Designing a minibinder against a DeoR family regulator

A tryptophan, flanked by leucines on a largely helical surface, marks the binding site on this target, a DeoR family transcriptional regulator from Pseudomonadota. The binder is an 88-residue miniprotein with three helices. Nothing here is measured: every structure and every effect on binding is a model's prediction.

Target sequence: MRPTIRRERIEQVVRERERVTVDALAELLGTSRETIRRDLTDLAERGRVRKIHGGATISEPRLPDADIEGSFQGRLLENADAKRTVARRAIQLFQPGDTLFVDTGTTTLWFAEELSTATGLTIITNSAAIAALAARGPSSSTFLIGGEYRADGTENLGPLAVEQISQFHAVHAVLAVGSIETVGILDYDVREADVARAMIAQAKSVTVLADATKFGRGGLIRVAPLDAVARVVTEAEPPDDIAAALKGAGAEIIVAS

Starting binder: SAAEIHRGFTDRLARLVMEVMAVVVEGAEYRDVPEVQEIVAQIQEVQDEAIEKVQNPEKAEDYPAEMEALLEELEALIRELKRADAAQ

Folding the sequences together gives this model.
């Protein structure tokens, strides 16, 4: 395959899959990893892709349309292996006696499955599904924040939810996000963002659970700047610019395996 | 199309995962009953296999047939769990 045609195919695959490894590209195109790495360097220097450790991602973040994100149920299995990997690693960060805010999200729902067997945690959440799972935890205590109920995601939202959150203090807030950018953590829904902001304000440490598709994805509303984030748990290294921005803001990047 | 078929299996599995979470929570008081424990263990095994397969459809020998079989088994196990819980 001619180098020009090969590079066009690489760019197309990255655009279609949004994130792809060197190994996957080498297998798909029937060429060596070294050839793919050289092509990715060339494409990245020309702004056609964004390099990540072991692969590439799209060079420009997509701004999600609210209609494109889909329902909570539909998103639950998107990148489910990655979300479950993140959740299993994240539960190891917390110990009996810890107090956690947990916001609504498909990744935080997978985290709540881990909470269902964790001992001695106090959980404050606006998600009915997360609360139900967390309450199964041995010696656990669970507070379900009330508010205007949204059946999609089984979550309580609005000013009453925000007010109730403001009456708690927790050591940790565990958040799902729509996107992580150099400018901050972003989401697609204003009322979900209001809840997340309230949790950030009332916690000593903020842990973000994000599969790798969340880096550079774009969003409607900024929830918080990166300096509000203590840790990001993910299954793959972020793009170099986002990783540098996170570290520069004081955030720890935890890559689960 | 292959994409439409995959999306259909993904949507169906997502509904079943949510249902499993709800049903296991609803029947938590029966978790020590051996019959219930056995059904829950089978659900977890089949669910894990289905999740792995929907994420890696290219690894399946016959993805539509294998996926259909897993989802039918999961649906049957959920019904069995509900019946076992109701009998308590």
């Amino acid at each position: 395959m001619r180098p020009t045609i090969r590079r066009e195919r690489i760019e197309q695959v990255v655009r279609e899959r949004e994130r792809v490894t060197v190994d996957a590209l080498a297998e798909l195109l029937g060429t060596s990893r070294e050839t793919i790495r050289r092509d990715l360097t060339d494409l990245a220097e020309r702004g056609r892709v964004r390099k990540i450790h072991g692969g590439a991602t799209i060079s420009e973040p997509r701004l999600p349309d609210a209609d494109i994100e889909g329902s909570f149920q539909g998103r639950l299995l998107e990148n489910a292996d990655a979300k479950r990997t993140v959740a299993r690693r994240a539960i190891q960060l917390f110990q009996p006696g810890d107090t956690l805010f947990v916001d609504t999200g498909t990744t935080t729902l997978w985290f709540a499955e881990e909470l269902s067997t964790a001992t001695g945690l106090t959980i404050i959440t606006n998600s009915a599904a997360i609360a139900a799972l967390a309450a199964r935890g041995p010696s656990s205590s669970t507070f379900l924040i009330g508010g205007e109920y949204r059946a999609d995601g089984t979550e309580n939202l609005g000013p009453l939810a925000v007010e109730q959150i403001s009456q708690f203090h927790a050591v940790h807030a565990v958040l799902a996000v729509g996107s992580i950018e150099t400018v901050g953590i972003l989401d697609y829904d204003v009322r979900e963002a209001d809840v997340a902001r309230a949790m950030i304000a009332q916690a000593k440490s903020v842990t973000v659970l994000a599969d790798a598709t969340k880096f550079g994805r774009g969003g409607l509303i900024r929830v918080a700047p990166l300096d509000a984030v203590a840790r990001v748990v993910t299954e793959a290294e972020p793009p170099d610019d986002i990783a540098a921005a996170l570290k520069g803001a004081g955030a720890e990047i935890i890559v689960a395996s | 199309s292959a994409a439409e078929i995959h999306r259909g299996f993904t949507d169906r599995l997502a509904r079943l995962v949510m249902e499993v979470m709800a049903v296991v929570v609803e029947g938590a008081e029966y978790r020590d009953v051996p019959e219930v424990q056995e059904i829950v263990a089978q659900i977890q095994e089949v669910q894990d296999e289905a999740i792995e397969k929907v994420q890696n459809p290219e690894k399946a020998e016959d993805y539509p047939a294998e996926m259909e079989a897993l989802l039918e088994e999961l649906e049957a196990l959920i019904r069995e769990l509900k019946r076992a819980d109701a009998a308590q």

At the start, binder helix 1 lays L13, A14, V17, M18 and M21 across a hydrophobic patch that includes target L76, L77, L109, W110 and L133. Helix 2 adds contacts through D48, I51 and Q55. Each candidate carries mutations in the binder and is compared with the incumbent, the best design so far.

1. With M18→Y installed, the binder is predicted to be inferior. In helix 1, M18 rests against target F72, L76 and L109. Tyrosine replaces a flexible chain with a rigid ring and a hydroxyl, but the model cannot place this candidate reliably, so the cause stays open.

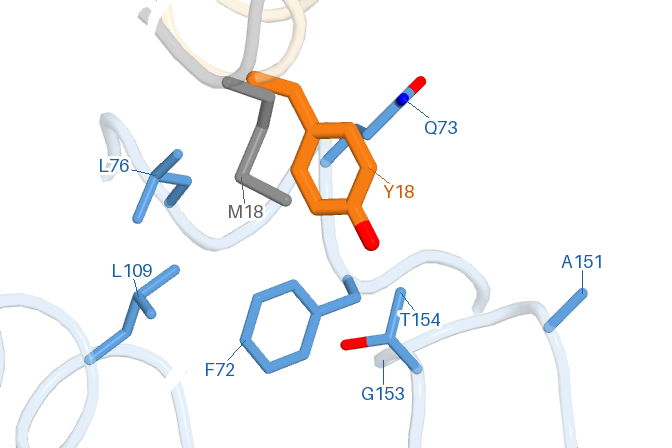
M18→Y near target F72, L76 and L109, with the old side chain gray, the new one orange and target residues blue. Here and below, any dashes link polar atoms that lie close in one sampled model; the description keeps to bonds found in a majority of the models.

2. With L13→E, V17→A and R31→F in place, the binder is expected to underperform the incumbent. L13 touches target L77, V17 meets target L76 and W110, and loop residue R31 lies near the like charge of target R136. No dependable pose emerges. Charging one hydrophobic contact and shrinking another may outweigh any relief of repulsion, though the effects cannot be separated.

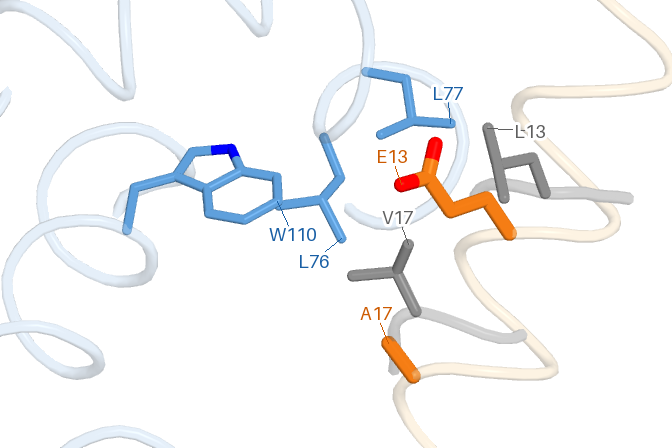
V17→A and L13→E, overlaid on the earlier pose, with target L76, L77 and W110.

3. The variant with M18→Y, Q37→K and Q55→R is modelled to bind less tightly than the incumbent. In helix 2, Q37 has no steady partner, while Q55 touches target A80 and D81 and hydrogen-bonds to the A80 backbone. The new placement is uncertain, and since M18→Y already loses alone, we learn little about its companions.

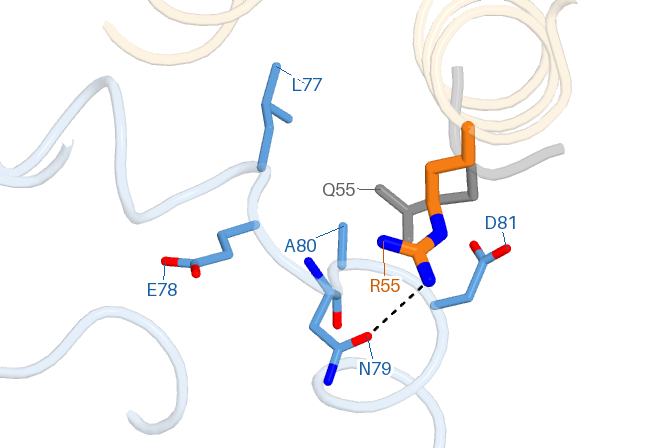
Q55→R beside target L77, E78, A80 and D81.

4. Modelling Q44→D suggests roughly unchanged binding. Neither glutamine nor aspartate keeps contact with the target from this helix 2 position, which probably explains why the added charge matters little. The incumbent stays.

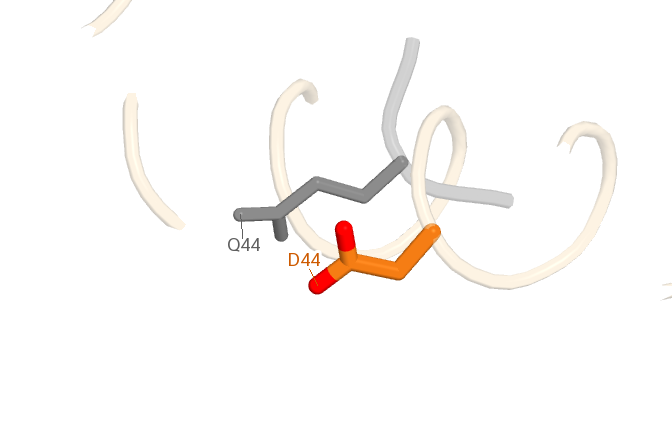
Q44→D, with no target residue near enough to draw.

5. For predicted binding, M21→I is harmful. M21 reaches from helix 1 to target L109, W110 and L133, whereas the isoleucine candidate finds no clear pose. Both residues are hydrophobic, so the likely issue is shape: isoleucine is shorter and branches next to the backbone.

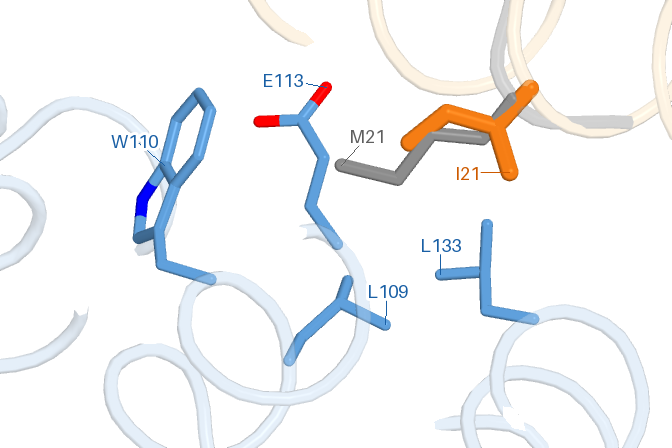
M21→I, overlaid on the earlier pose, among target L109, W110 and L133.

6. With M18→Y, Q55→R and D85→Y, computed binding weakens. The first two mutations again replace residues that touch the target, while D85, in helix 3, has no steady contact. The complex is too uncertain to apportion the loss.

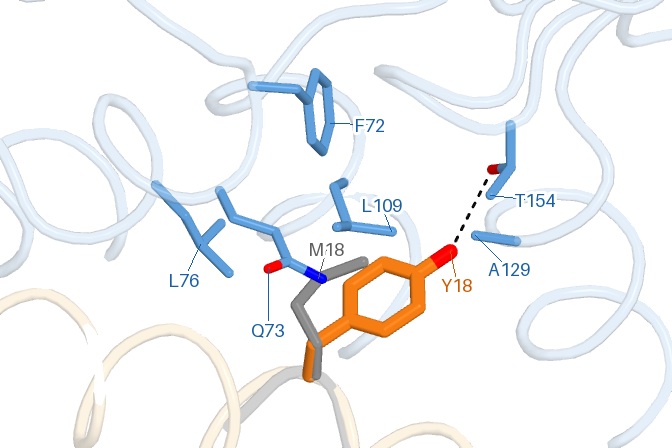
M18→Y with target F72, L76, L109 and A129.

7. With D48→Y installed, the binder is expected to prove inferior. D48, in helix 2, forms a salt bridge with target R84, which neutral tyrosine cannot reproduce. Without a reliable pose, however, we cannot tell whether the missing charge or the added ring matters.

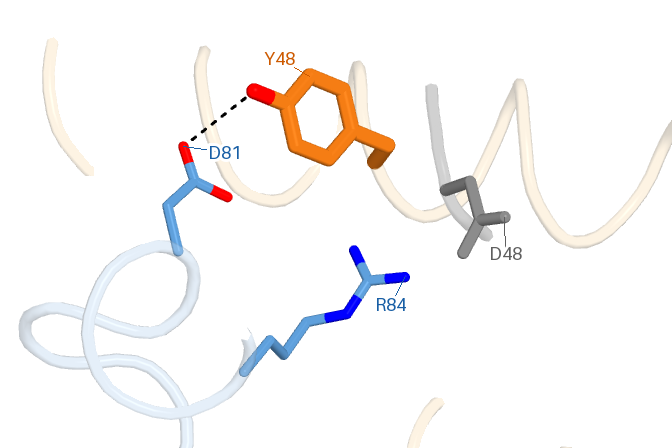
D48→Y next to target D81 and R84.

8. With Q47→M in place, the binder underperforms the incumbent in the model. Q47, also in helix 2, only grazes target E113, and the methionine candidate has no settled placement. A polar amide may suit this charged edge better, but so faint a contact explains little.

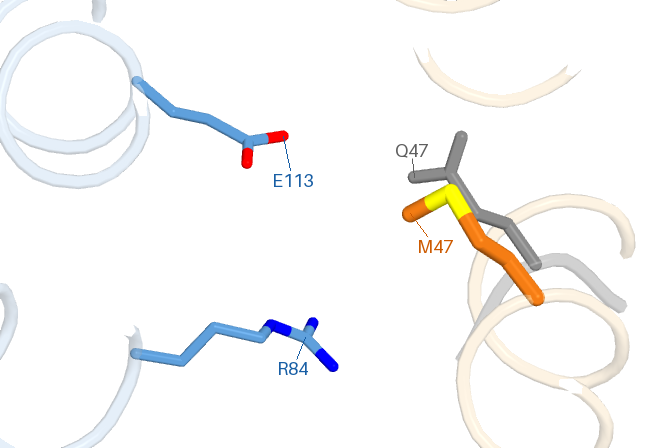
Q47→M near target R84 and E113.

9. The variant with R15→N, D48→P and N56→H is predicted to bind more tightly than the incumbent. Position 15, in helix 1, loses its contact with target Q73, and position 48 loses the salt bridge to target R84. Loop position 56 has no steady partner before or after. Elsewhere, binder I51 gains a contact with target A80, while binder Q55 loses its hydrogen bond there.

These changes, mostly losses, do not explain the gain. Proline can bend a helix and might reseat the binder, but no single mutation can take the credit. All three carry forward in the new incumbent.

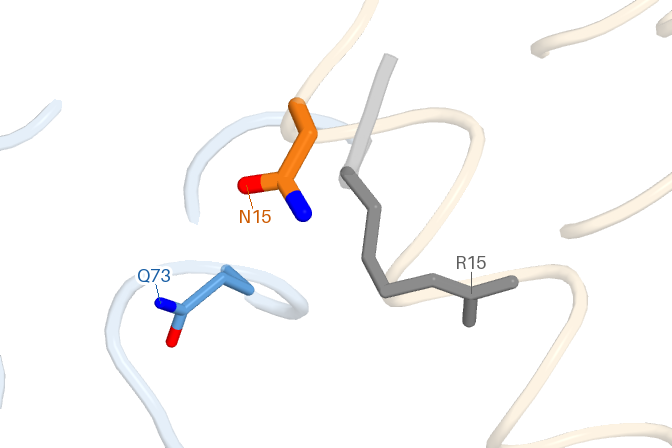
R15→N beside target Q73.

10. Modelling M18→Y, P48→Y and Q55→R suggests far poorer binding. In the new incumbent, M18 meets target L76 and L109, Q55 lies against target L77 and E78, and P48 has no steady contact. The candidate cannot be placed with confidence. Removing proline may undo a useful helix shape, but two contact residues change with it.

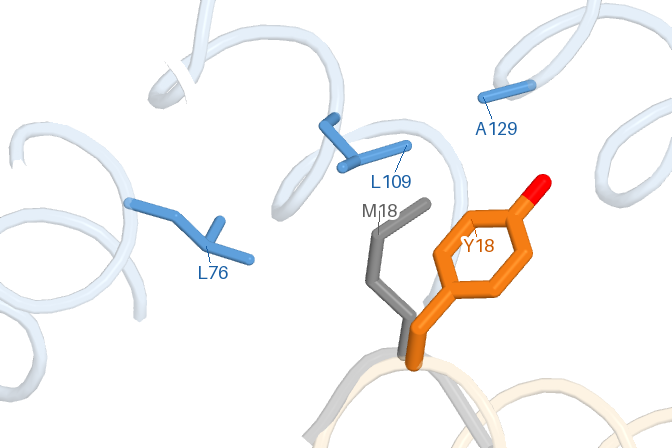
M18→Y, overlaid on the earlier pose, near target L76, L109 and A129.

11. For predicted binding, L13→F is very harmful. L13 leans on target L77, and phenylalanine leaves the model without a convincing complex. Together with the glutamate in candidate 2, this suggests a preference for a medium-sized aliphatic side chain, although only phenylalanine is tested alone.

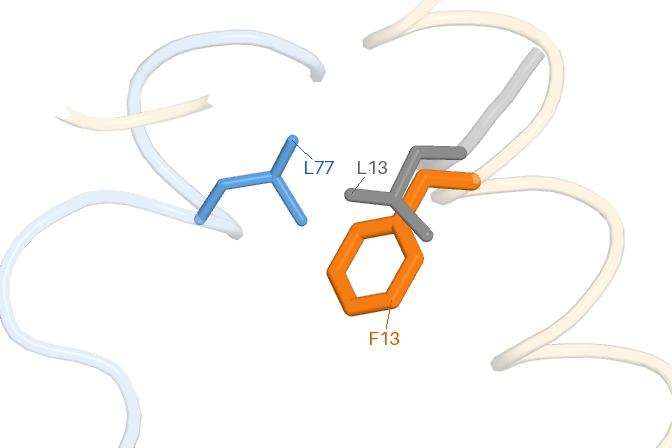
L13→F, overlaid on the earlier pose, beside target L77.

12. With M21→Y, V25→I and E26→N, computed binding weakens sharply. M21 sits among target L109, W110, E113 and L133. In the following loop, V25 touches target S116 and R136, and E26 forms a salt bridge with that arginine. Added bulk and lost charge are both plausible causes, and the uncertain pose cannot distinguish them.

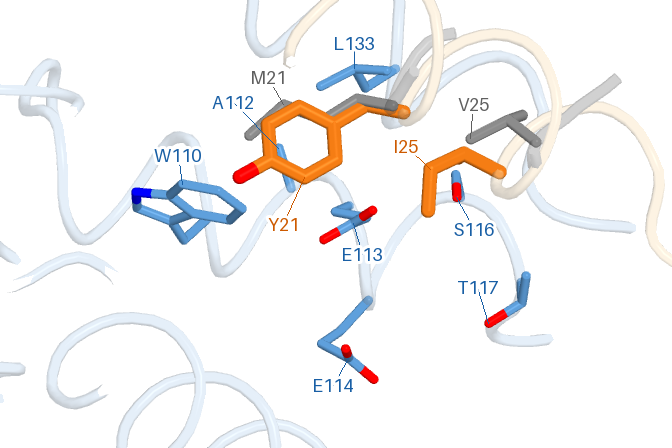
M21→Y and V25→I, overlaid on the earlier pose, with target W110, E113, S116 and L133.

13. With M21→E installed, the binder is predicted to be far inferior. No trustworthy pose results, but a carboxylate in methionine's place would face hydrophobic target L109, W110 and L133, along with the like charge of target E113. Stripping water from a charge without giving it a partner is costly, which probably accounts for the loss.

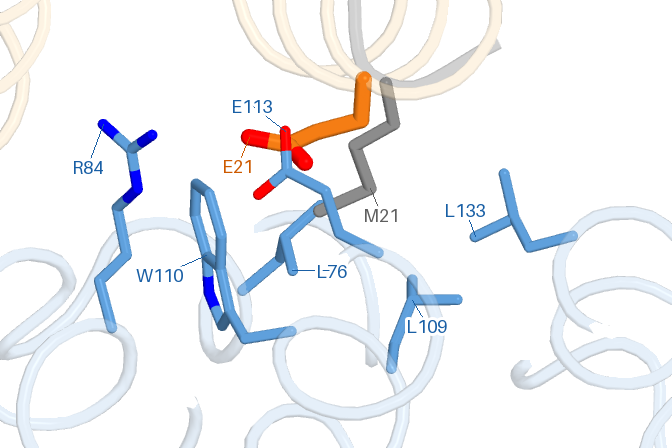
M21→E, overlaid on the earlier pose, among target L109, W110, E113 and L133.

14. With A28→L in place, the binder is expected to underperform the incumbent. Loop residue A28 makes no steady target contact, and the candidate's placement is unresolved, so contacts offer no explanation. The larger side chain might disturb the loop itself.

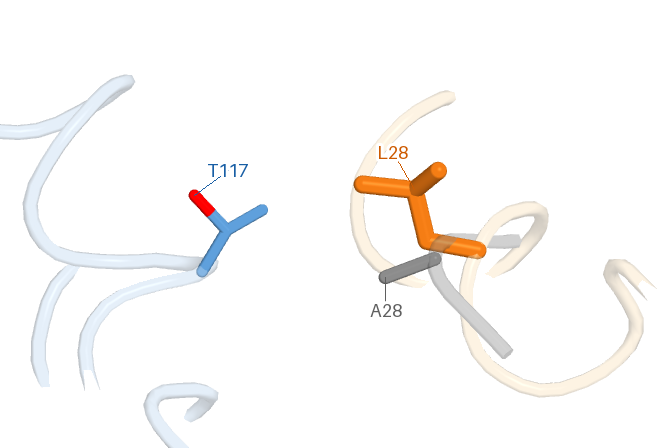
A28→L near target T117.

15. The A14→Q variant is modelled to bind far less tightly than the incumbent. A14 sits against target Q73 and L77, while the glutamine candidate has no reliable pose. Alanine's methyl group probably lets helix 1 approach closely, where a longer polar chain would hold it away.

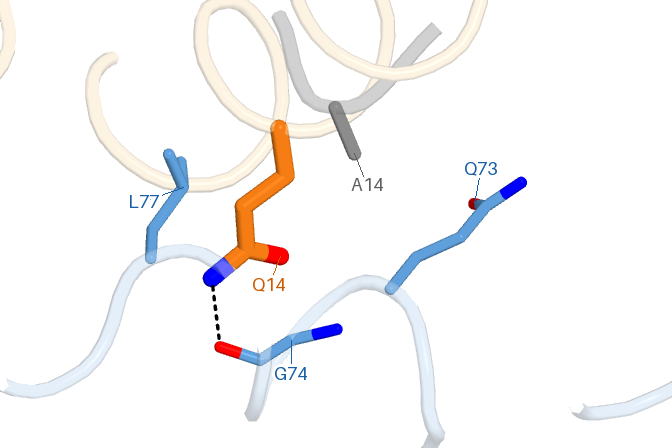
A14→Q with target Q73, G74 and L77.

16. Modelling V24→Q suggests better binding. Valine at this loop position has no steady partner, whereas glutamine just brushes target E113. A longer, polar side chain plausibly suits the charged rim of the patch, though the contact is too light to be a full explanation. This candidate becomes the incumbent.

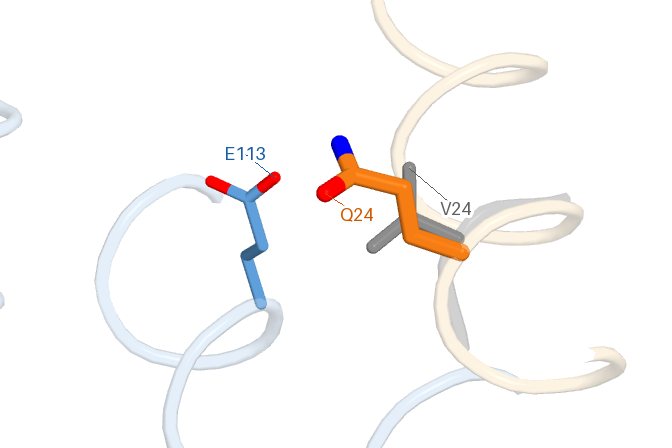
V24→Q beside target E113.

17. For predicted binding, M18→Y is beneficial on this incumbent, and it is kept. M18 touches target L76 and L109. Y18 gives up the first, keeps the second, reaches target A129 and L133, and hydrogen-bonds to the A129 backbone. The ring thus supplies hydrophobic surface while the hydroxyl presumably anchors its tip.

The same mutation loses alone in candidate 1, and in company in candidates 3, 6 and 10. The accumulated mutations may seat helix 1 so that tyrosine can reach its partner. A mutation's value depends on the sequence around it.

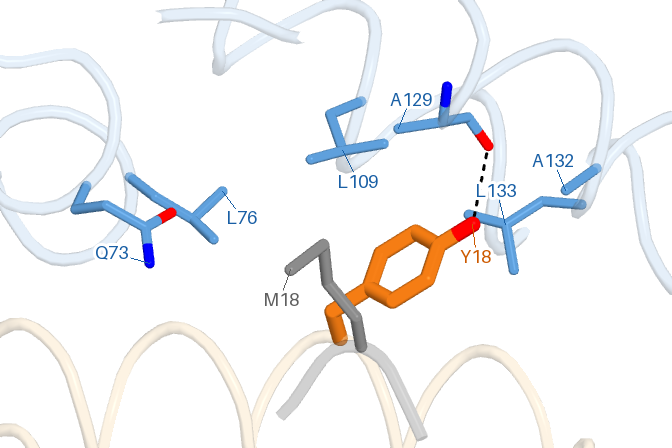
M18→Y among target L76, L109, A129 and L133.

The best design overall is candidate 17, which carries R15→N, M18→Y, V24→Q, D48→P and N56→H. It is predicted to bind far better than the start, and its interface is modelled with confidence.

Final binder: SAAEIHRGFTDRLANLVYEVMAVQVEGAEYRDVPEVQEIVAQIQEVQPEAIEKVQHPEKAEDYPAEMEALLEELEALIRELKRADAAQ

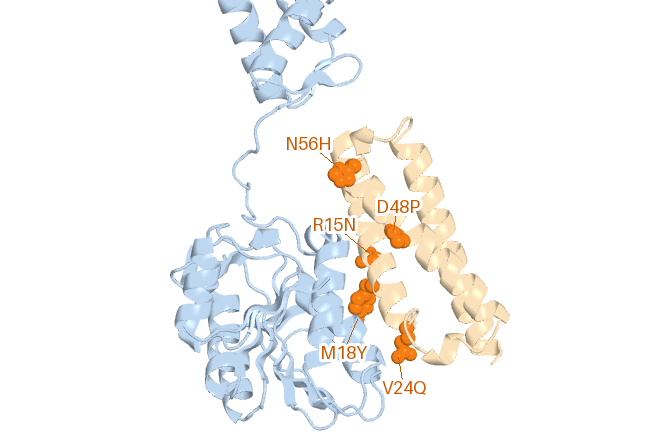
The final complex, with the target pale blue, the binder pale orange and side chains that differ from the start as orange spheres.

What does this target want from a binder? The predictions favor a closely fitted hydrophobic face on helix 1. Aliphatic L13 and small A14 cover target L77, V17 spans target L77 and W110, and flexible, unbranched M21 reaches target L109, W110 and L133. Once the other four mutations are present, position 18 favors tyrosine, with its hydrogen bond to target A129.

Around this core, the predictions favor polar partners. In the final model, binder N15 hydrogen-bonds to target Q73, binder Q24 hydrogen-bonds to target R136 and the S116 backbone, and binder E26 now forms salt bridges with target R84 and R88. Helix 2 supports the edge, with I51 on target A80 and Q55 on target L77 and E78, and needs no salt bridge from position 48.

The predictions argue most strongly against phenylalanine at binder position 13, a long polar chain at 14 and a negative charge at 21. They also disfavor isoleucine at 21 and, in the backgrounds tried, leucine at 28, methionine at 47 and tyrosine at 48.